The target is a DUF3969 family protein from Deinococcus pimensis.

Target sequence: MTENVRMTLDMDVKSNETVLLTLLLGLLDVVERGVVHVDDAERMLLHPFRNARLAALGVRPEVLELLEASFFLGDTWRLGDASFRSTLKQLREGALMCLTAESPAPLRVRLSVEGT

Starting binder sequence: MSDLPKEVRDVIEETIEEFKKEGYPDVTIVIPKRVFKNDKGEPVEVYLISFYNKDGDYLIVHVLYMDDKVDEITN

Predicted complex (target, then binder):
């Protein structure tokens, strides 16, 4: 029996940025290693839908710009390996910069797990 | 809108009309654009023509690849 699991994170804006950047870094790593195809990564996280809502919630512009850049990762893969590798490097470096540019703060995240 | 390439404008107009027919008359459109280099080192503009319903749900993205001549056209 296969069921979908719904995981919901209830968090403040600062924690949201940290979680999103951490998820992005992990996703970039598994895409670079060929464990996850870039098309699957785009369905998981790298699509424009969330950016509009994140902006309304007050996510920093540099984080939004980075996420926007990540929407192109699949297209750079199709354009050529050099473009793809360059984009991966830029996204990874940008995400790390966004994480290290802020003072560390405790994460305020509540995780809920439901069967659907 | 008038400064977008004709190809981009045509996709937008056709997609809006299709969504009206499907009962989605109030779509939101976001068009991120970036320039990348292909394997020959030539600049390529990539447009992500993204459509959302009134609730912010993702509907579709149309991707257009255009040469650097389009990137040099401003206004």

All structures and changes in binding described here are predictions, not measurements.

## Positions 39 and 48

The first variant combines Asp39Ile and Leu48Val, and the predicted effect is strongly negative. In the starting binder, Leu48 on strand 3 packs against the target's Phe71 and Phe72, while the loop residue Asp39 only grazes target residues 79 to 81. The shorter valine may fall short of the rings, but no reliable complex emerges to confirm this.

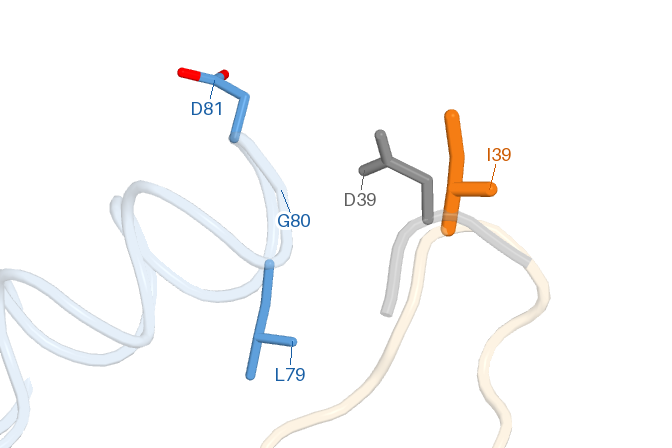
Asp39Ile overlaid on the parent's pose near target Leu79, Gly80 and Asp81, with the old side chain gray, the new one orange and target residues blue. The close-ups each come from a single predicted structure, whose polar contacts are dashed; a bond that most other predictions lack is treated as absent in the text.

## Positions 36 and 65

Phe36Leu with Tyr65Leu has a large negative predicted effect. The binder's Phe36, on strand 2, lies against target Phe72, Thr76 and Leu79, and its Tyr65 packs on Leu79 and hydrogen-bonds to Asp75. Leucine offers less surface and no hydroxyl, which may explain why the binding mode becomes uncertain.

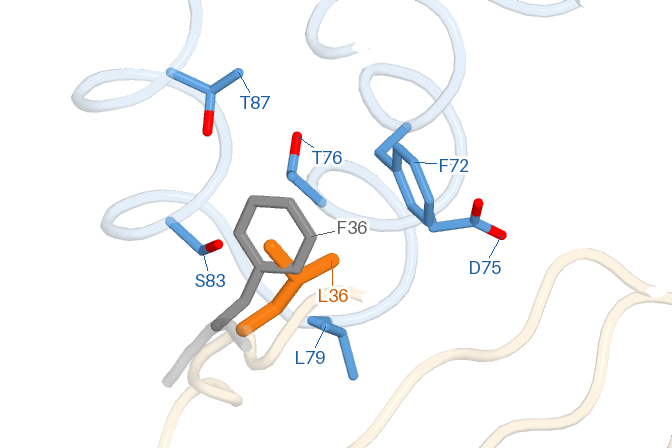
Phe36Leu beside target Phe72, Thr76 and Leu79.

## Positions 32 and 58

For Pro32His and Tyr58His, the predicted effect is sharply negative. The binder's Pro32 rests on target Glu68 and Phe72, whereas its Tyr58 only brushes Phe49. Losing proline could loosen its loop, though without a dependable pose the cause stays open.

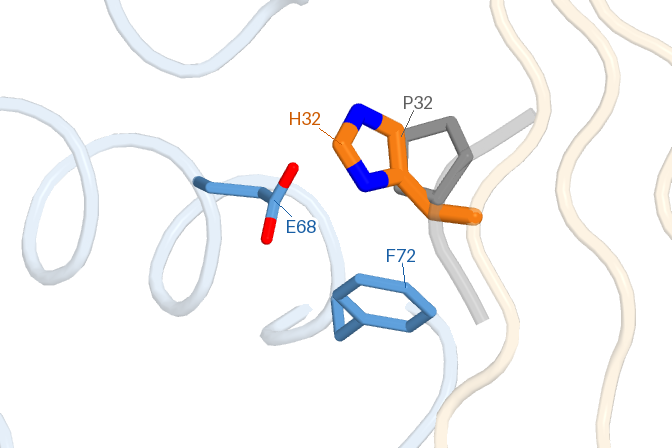
Pro32His overlaid on the parent's pose near target Glu68 and Phe72.

## Positions 36 and 58

Pairing Phe36Trp with Tyr58Asn gives a strongly negative predicted effect, again without a settled complex. Tryptophan may be too bulky for the binder's place beside target Phe72 and Leu79, or Tyr58 may matter more than its faint contact suggests.

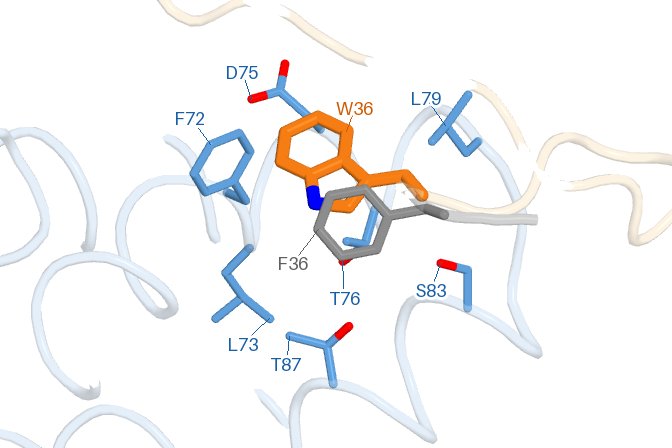
Phe36Trp overlaid on the parent's pose near target Phe72, Thr76 and Leu79.

## Positions 44 and 52

The predicted effect of Val44Thr with Tyr52Leu is heavily negative. On the binder's strand 3, Val44 touches target Leu79, and Tyr52 covers the Pro48–Phe49 loop and hydrogen-bonds to its backbone. The variant makes one hydrophobic contact more polar and strips the ring and hydroxyl from the other. No clear pose remains.

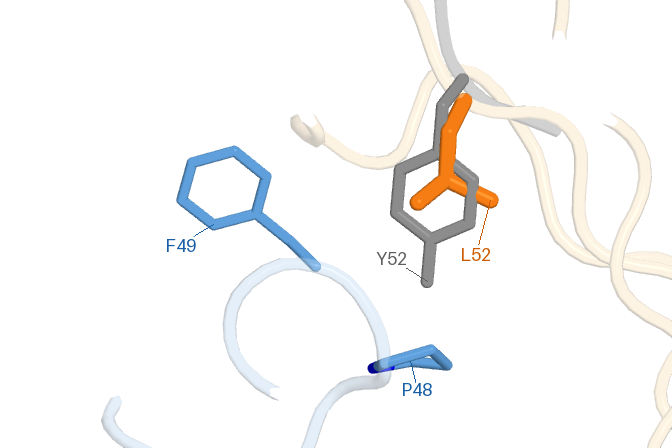
Tyr52Leu overlaid on the parent's pose near target Pro48 and Phe49.

## Positions 32 and 52

Pro32Arg and Tyr52Lys together have a strongly negative predicted effect. Both replace binder rings with flexible, charged chains, plausibly poor partners for the target's Phe72 and Phe49. Although arginine could in principle pair with target Glu68, no trustworthy complex forms in the model.

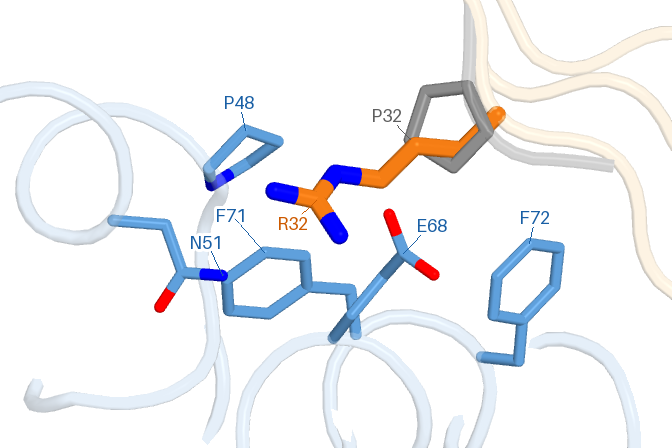
Pro32Arg overlaid on the parent's pose near target Glu68, Phe71 and Phe72.

## Positions 57 and 64

With Asp57Pro and Leu64Tyr, both on strand 4, the predicted effect is strongly positive. The binder's Asp57 only skims target Arg53, whereas Pro57 packs on Phe49. Leu64 has no lasting contact, but Tyr64 hydrogen-bonds to target Asp75 and packs against it and Leu79, taking over from Tyr65.

The binder's His62 also gains a hydrogen bond to Asp75, and its Leu48 and Ile60 reach target Pro48. The strand seems to sit better against the target, though neither change can be credited alone. This variant becomes the parent sequence.

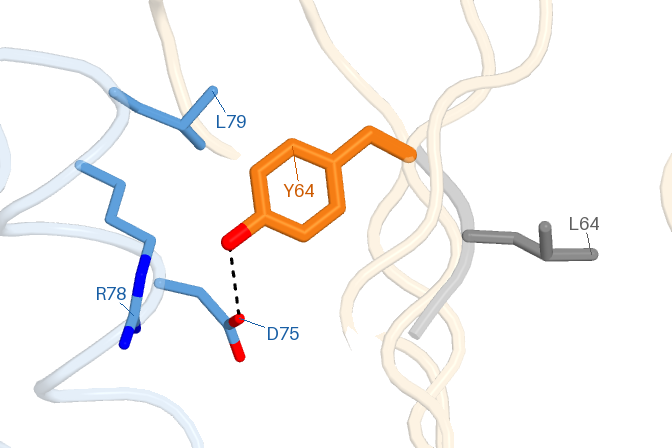
Leu64Tyr beside target Asp75, Arg78 and Leu79.

## Positions 50 and 71

Ser50Thr with Asp71Lys has a positive predicted effect. The binder's Ser50 hardly reaches target Pro48, while threonine, with an extra methyl group and a shape suited to strands, packs on it. Binder position 71 makes no steady contact before or after, so any contribution is probably indirect. Although the binder's Leu48 leaves target Pro48 and its Ile73 leaves Arg78, both changes enter the parent sequence.

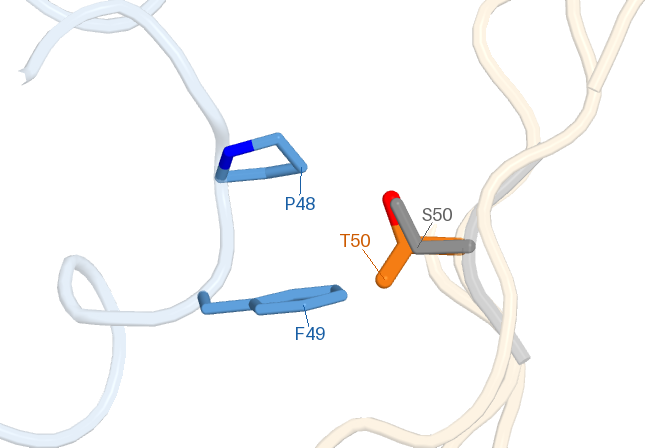
Ser50Thr beside target Pro48 and Phe49.

## Positions 34 and 48

Arg34Pro and Leu48Ile produce a large negative predicted effect. The binder's Arg34 forms salt bridges with target Glu65 and Glu68 and packs on Ala69 and Phe72. Proline keeps none of this, and the binder's Pro32 and Thr50 lose their packing too. Ile48 still meets target Phe71 and Phe72, so the likelier cause is proline, which may also distort strand 2.

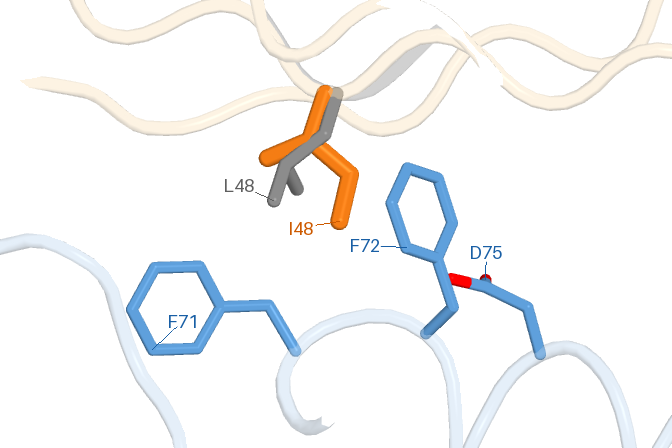
Leu48Ile beside target Phe71, Phe72 and Asp75.

## Positions 36 and 57

The combination of Phe36Val and Pro57Glu is strongly negative in its predicted effect. Valine may be too small to span target Phe72 and Leu79, and glutamate puts a charge where proline meets Phe49. The pose is too uncertain to distinguish these explanations.

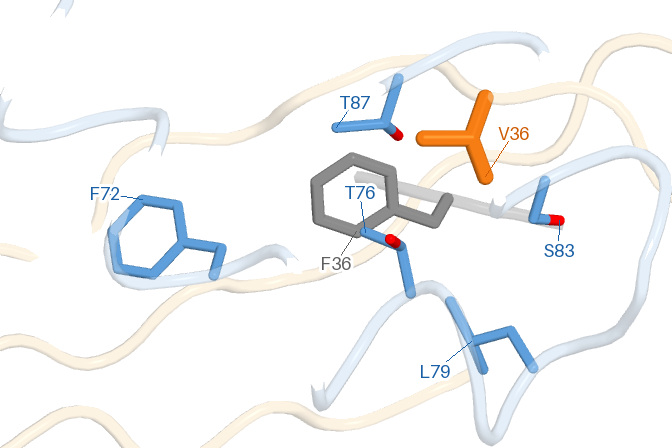
Phe36Val beside target Phe72, Thr76 and Leu79.

## Positions 37 and 48

For Lys37Phe with Leu48Trp, the predicted effect is steeply negative. The binder's backbone hydrogen bond from position 37 to target Ser83 fades to a faint touch, and its Pro32 leaves Glu68. Trp48 keeps the packing on target Phe71 and Phe72 and even adds a hydrogen bond to Asp75. Its bulk may displace nearby parts of the binder, but the contacts do not fully explain so large a loss.

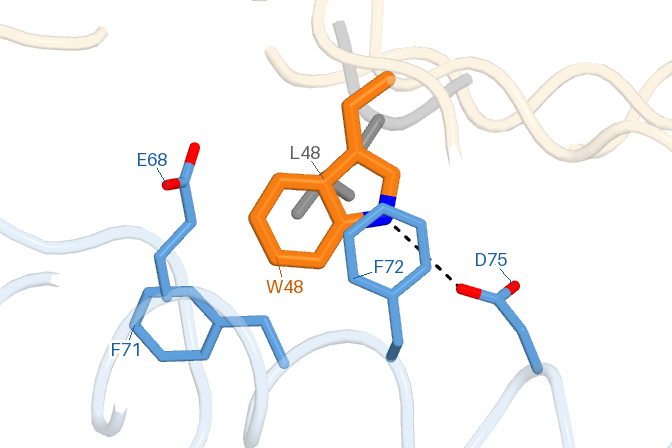
Leu48Trp beside target Phe71, Phe72 and Asp75.

## Positions 34 and 36

Arg34Lys with Phe36Ile has an essentially neutral predicted effect. The binder's Lys34 keeps the packing on target Phe72 but loses the salt bridges. Ile36 preserves phenylalanine's contacts and adds Asp75, while the binder's Asn38 packs on Leu79 and its Asp39 bonds to the backbone of Asp81.

These gains may offset the losses. Neither the salt bridges nor a ring at binder position 36 appears indispensable in this pairing. The parent sequence stays as it is.

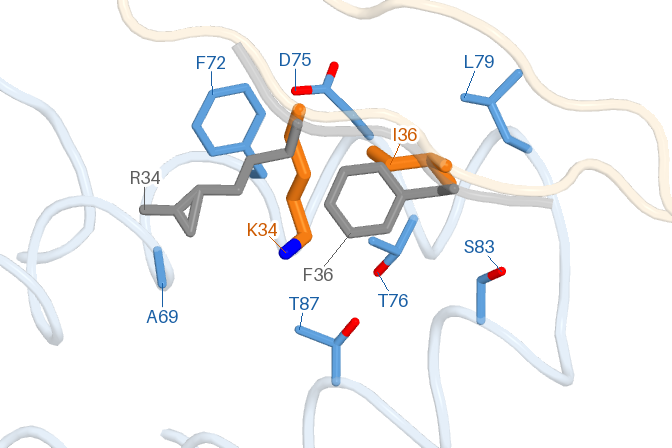
Phe36Ile and Arg34Lys beside target Ala69, Phe72, Asp75 and Leu79.

## Positions 36 and 64

The predicted effect of Phe36Glu and Tyr64Trp is strongly negative. The binder's Glu36 still touches target Thr76 and Leu79 but gives up Phe72. Trp64 retains tyrosine's contacts and adds Arg78. Elsewhere, the binder's Tyr52 and His62 gain contacts, while its Arg34 parts from target Glu68 and its Ile60 from Phe49. A carboxylate on a largely hydrophobic patch is the more plausible liability.

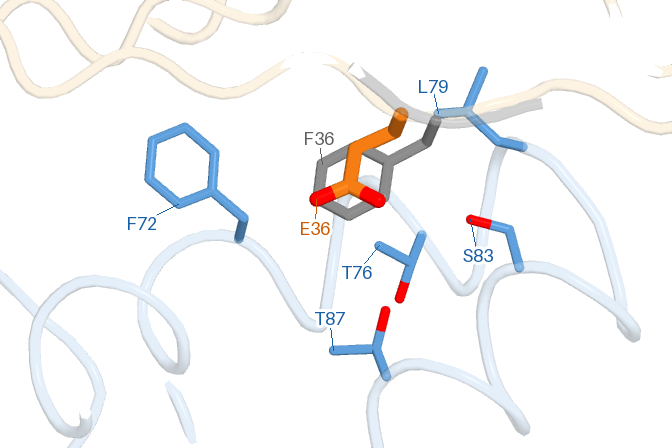
Phe36Glu beside target Phe72, Thr76 and Leu79.

## Positions 32 and 34

Pro32Ile with Arg34Tyr gives a markedly negative predicted effect and no reliable pose. Both binder positions flank target Phe72 beside the acidic Glu68. Losing the loop's rigidity and the positive charge together may be more than this edge tolerates.

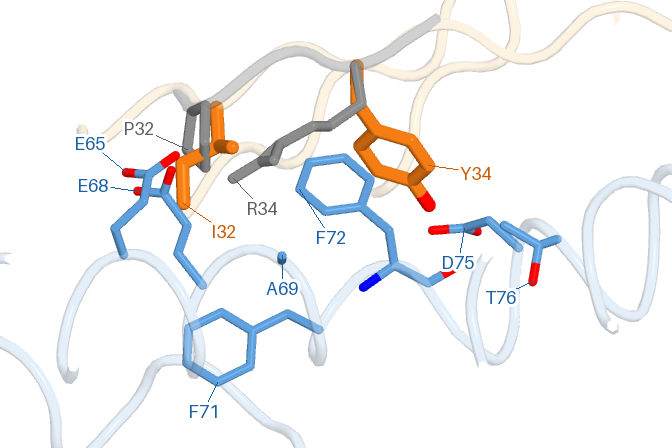
Arg34Tyr and Pro32Ile overlaid on the parent's pose near target Glu65, Glu68 and Phe72.

## Positions 38 and 60

For Asn38Asp and Ile60Lys, the predicted effect is positive. The binder's Lys60 keeps isoleucine's packing on target Pro48 and Phe49 and adds a salt bridge to Glu42: its hydrocarbon stem suits the loop, and its charged tip suits the acid. Binder position 38 only grazes Leu79 in either form, so lysine is the likelier, though untested, source of the gain.

The binder's Leu48 also regains target Pro48, and its Tyr58 replaces Pro57 against Phe49. Both changes join the parent sequence.

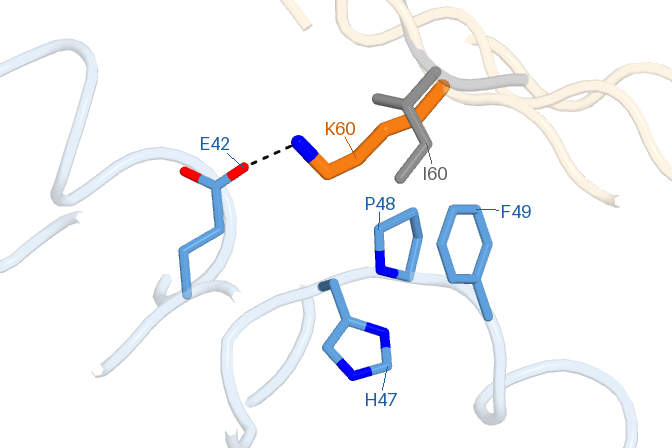
Ile60Lys beside target Glu42, His47, Pro48 and Phe49.

## Positions 34 and 48

Arg34Trp together with Leu48Asn has a strongly negative predicted effect. Tryptophan cannot form a salt bridge with target Glu68, and asparagine sets a polar amide against target Pro48, Phe71 and Phe72. The complex becomes uncertain, and the parent sequence is kept.

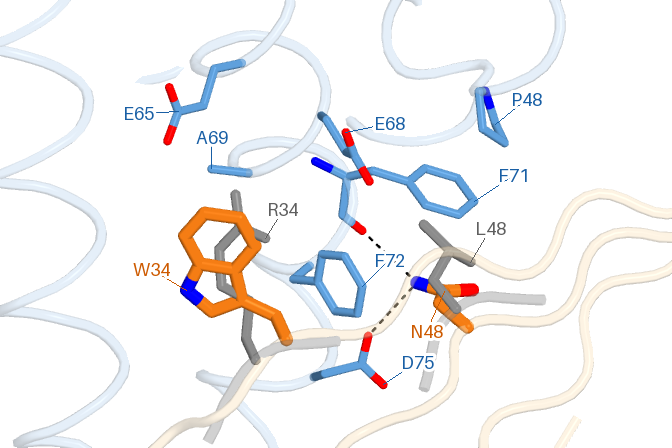
Arg34Trp and Leu48Asn beside target Glu68, Phe71 and Phe72.

## What the target asks of a binder

The best design carries Asn38Asp, Ser50Thr, Asp57Pro, Ile60Lys, Leu64Tyr and Asp71Lys. It has a confidently modelled interface and is predicted to bind far better than the starting sequence.

Final binder sequence: MSDLPKEVRDVIEETIEEFKKEGYPDVTIVIPKRVFKDDKGEPVEVYLITFYNKDGPYLKVHVYYMDDKVKEITN

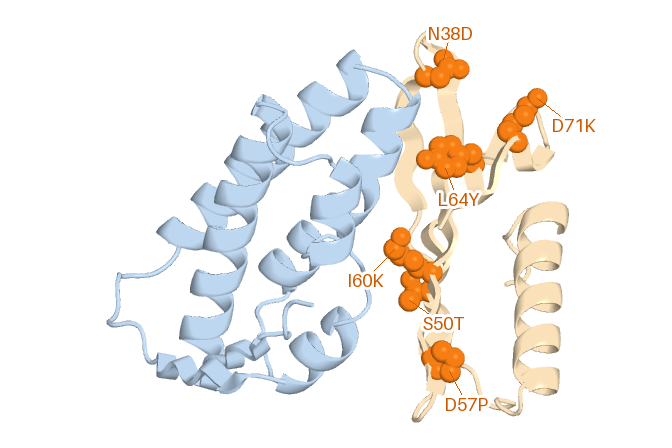
The final complex, with the target pale blue, the binder pale orange and side chains that differ from the start as orange spheres.

The predictions favor a hydrophobic strand face over the target's helical Phe71, Phe72 and Leu79, supplied by the binder's Pro32, Phe36, Val44, Val46 and Leu48. Fit seems to matter as much as hydrophobicity: every variant replacing Leu48 or Pro32 fares badly, and isoleucine is the only tested substitute tolerated at position 36. Over the target's Pro48–Phe49 loop, the favored binder residues are Thr50, Tyr52, Tyr58 and Lys60.

Around these patches, the models favor side chains that both pack and make polar bonds. The binder's Lys60 meets target Glu42, its His62 and Tyr64 bond to Asp75, and a long basic residue at position 34 lies across Phe72, with arginine also reaching Glu68. The target's Arg78 engages the binder's Tyr64 and Glu72.

The predictions argue against polar or oversized residues at binder positions 36 and 48, proline or aromatics at 34, and loss of Tyr52. Because every change comes paired with another, these preferences remain inferences.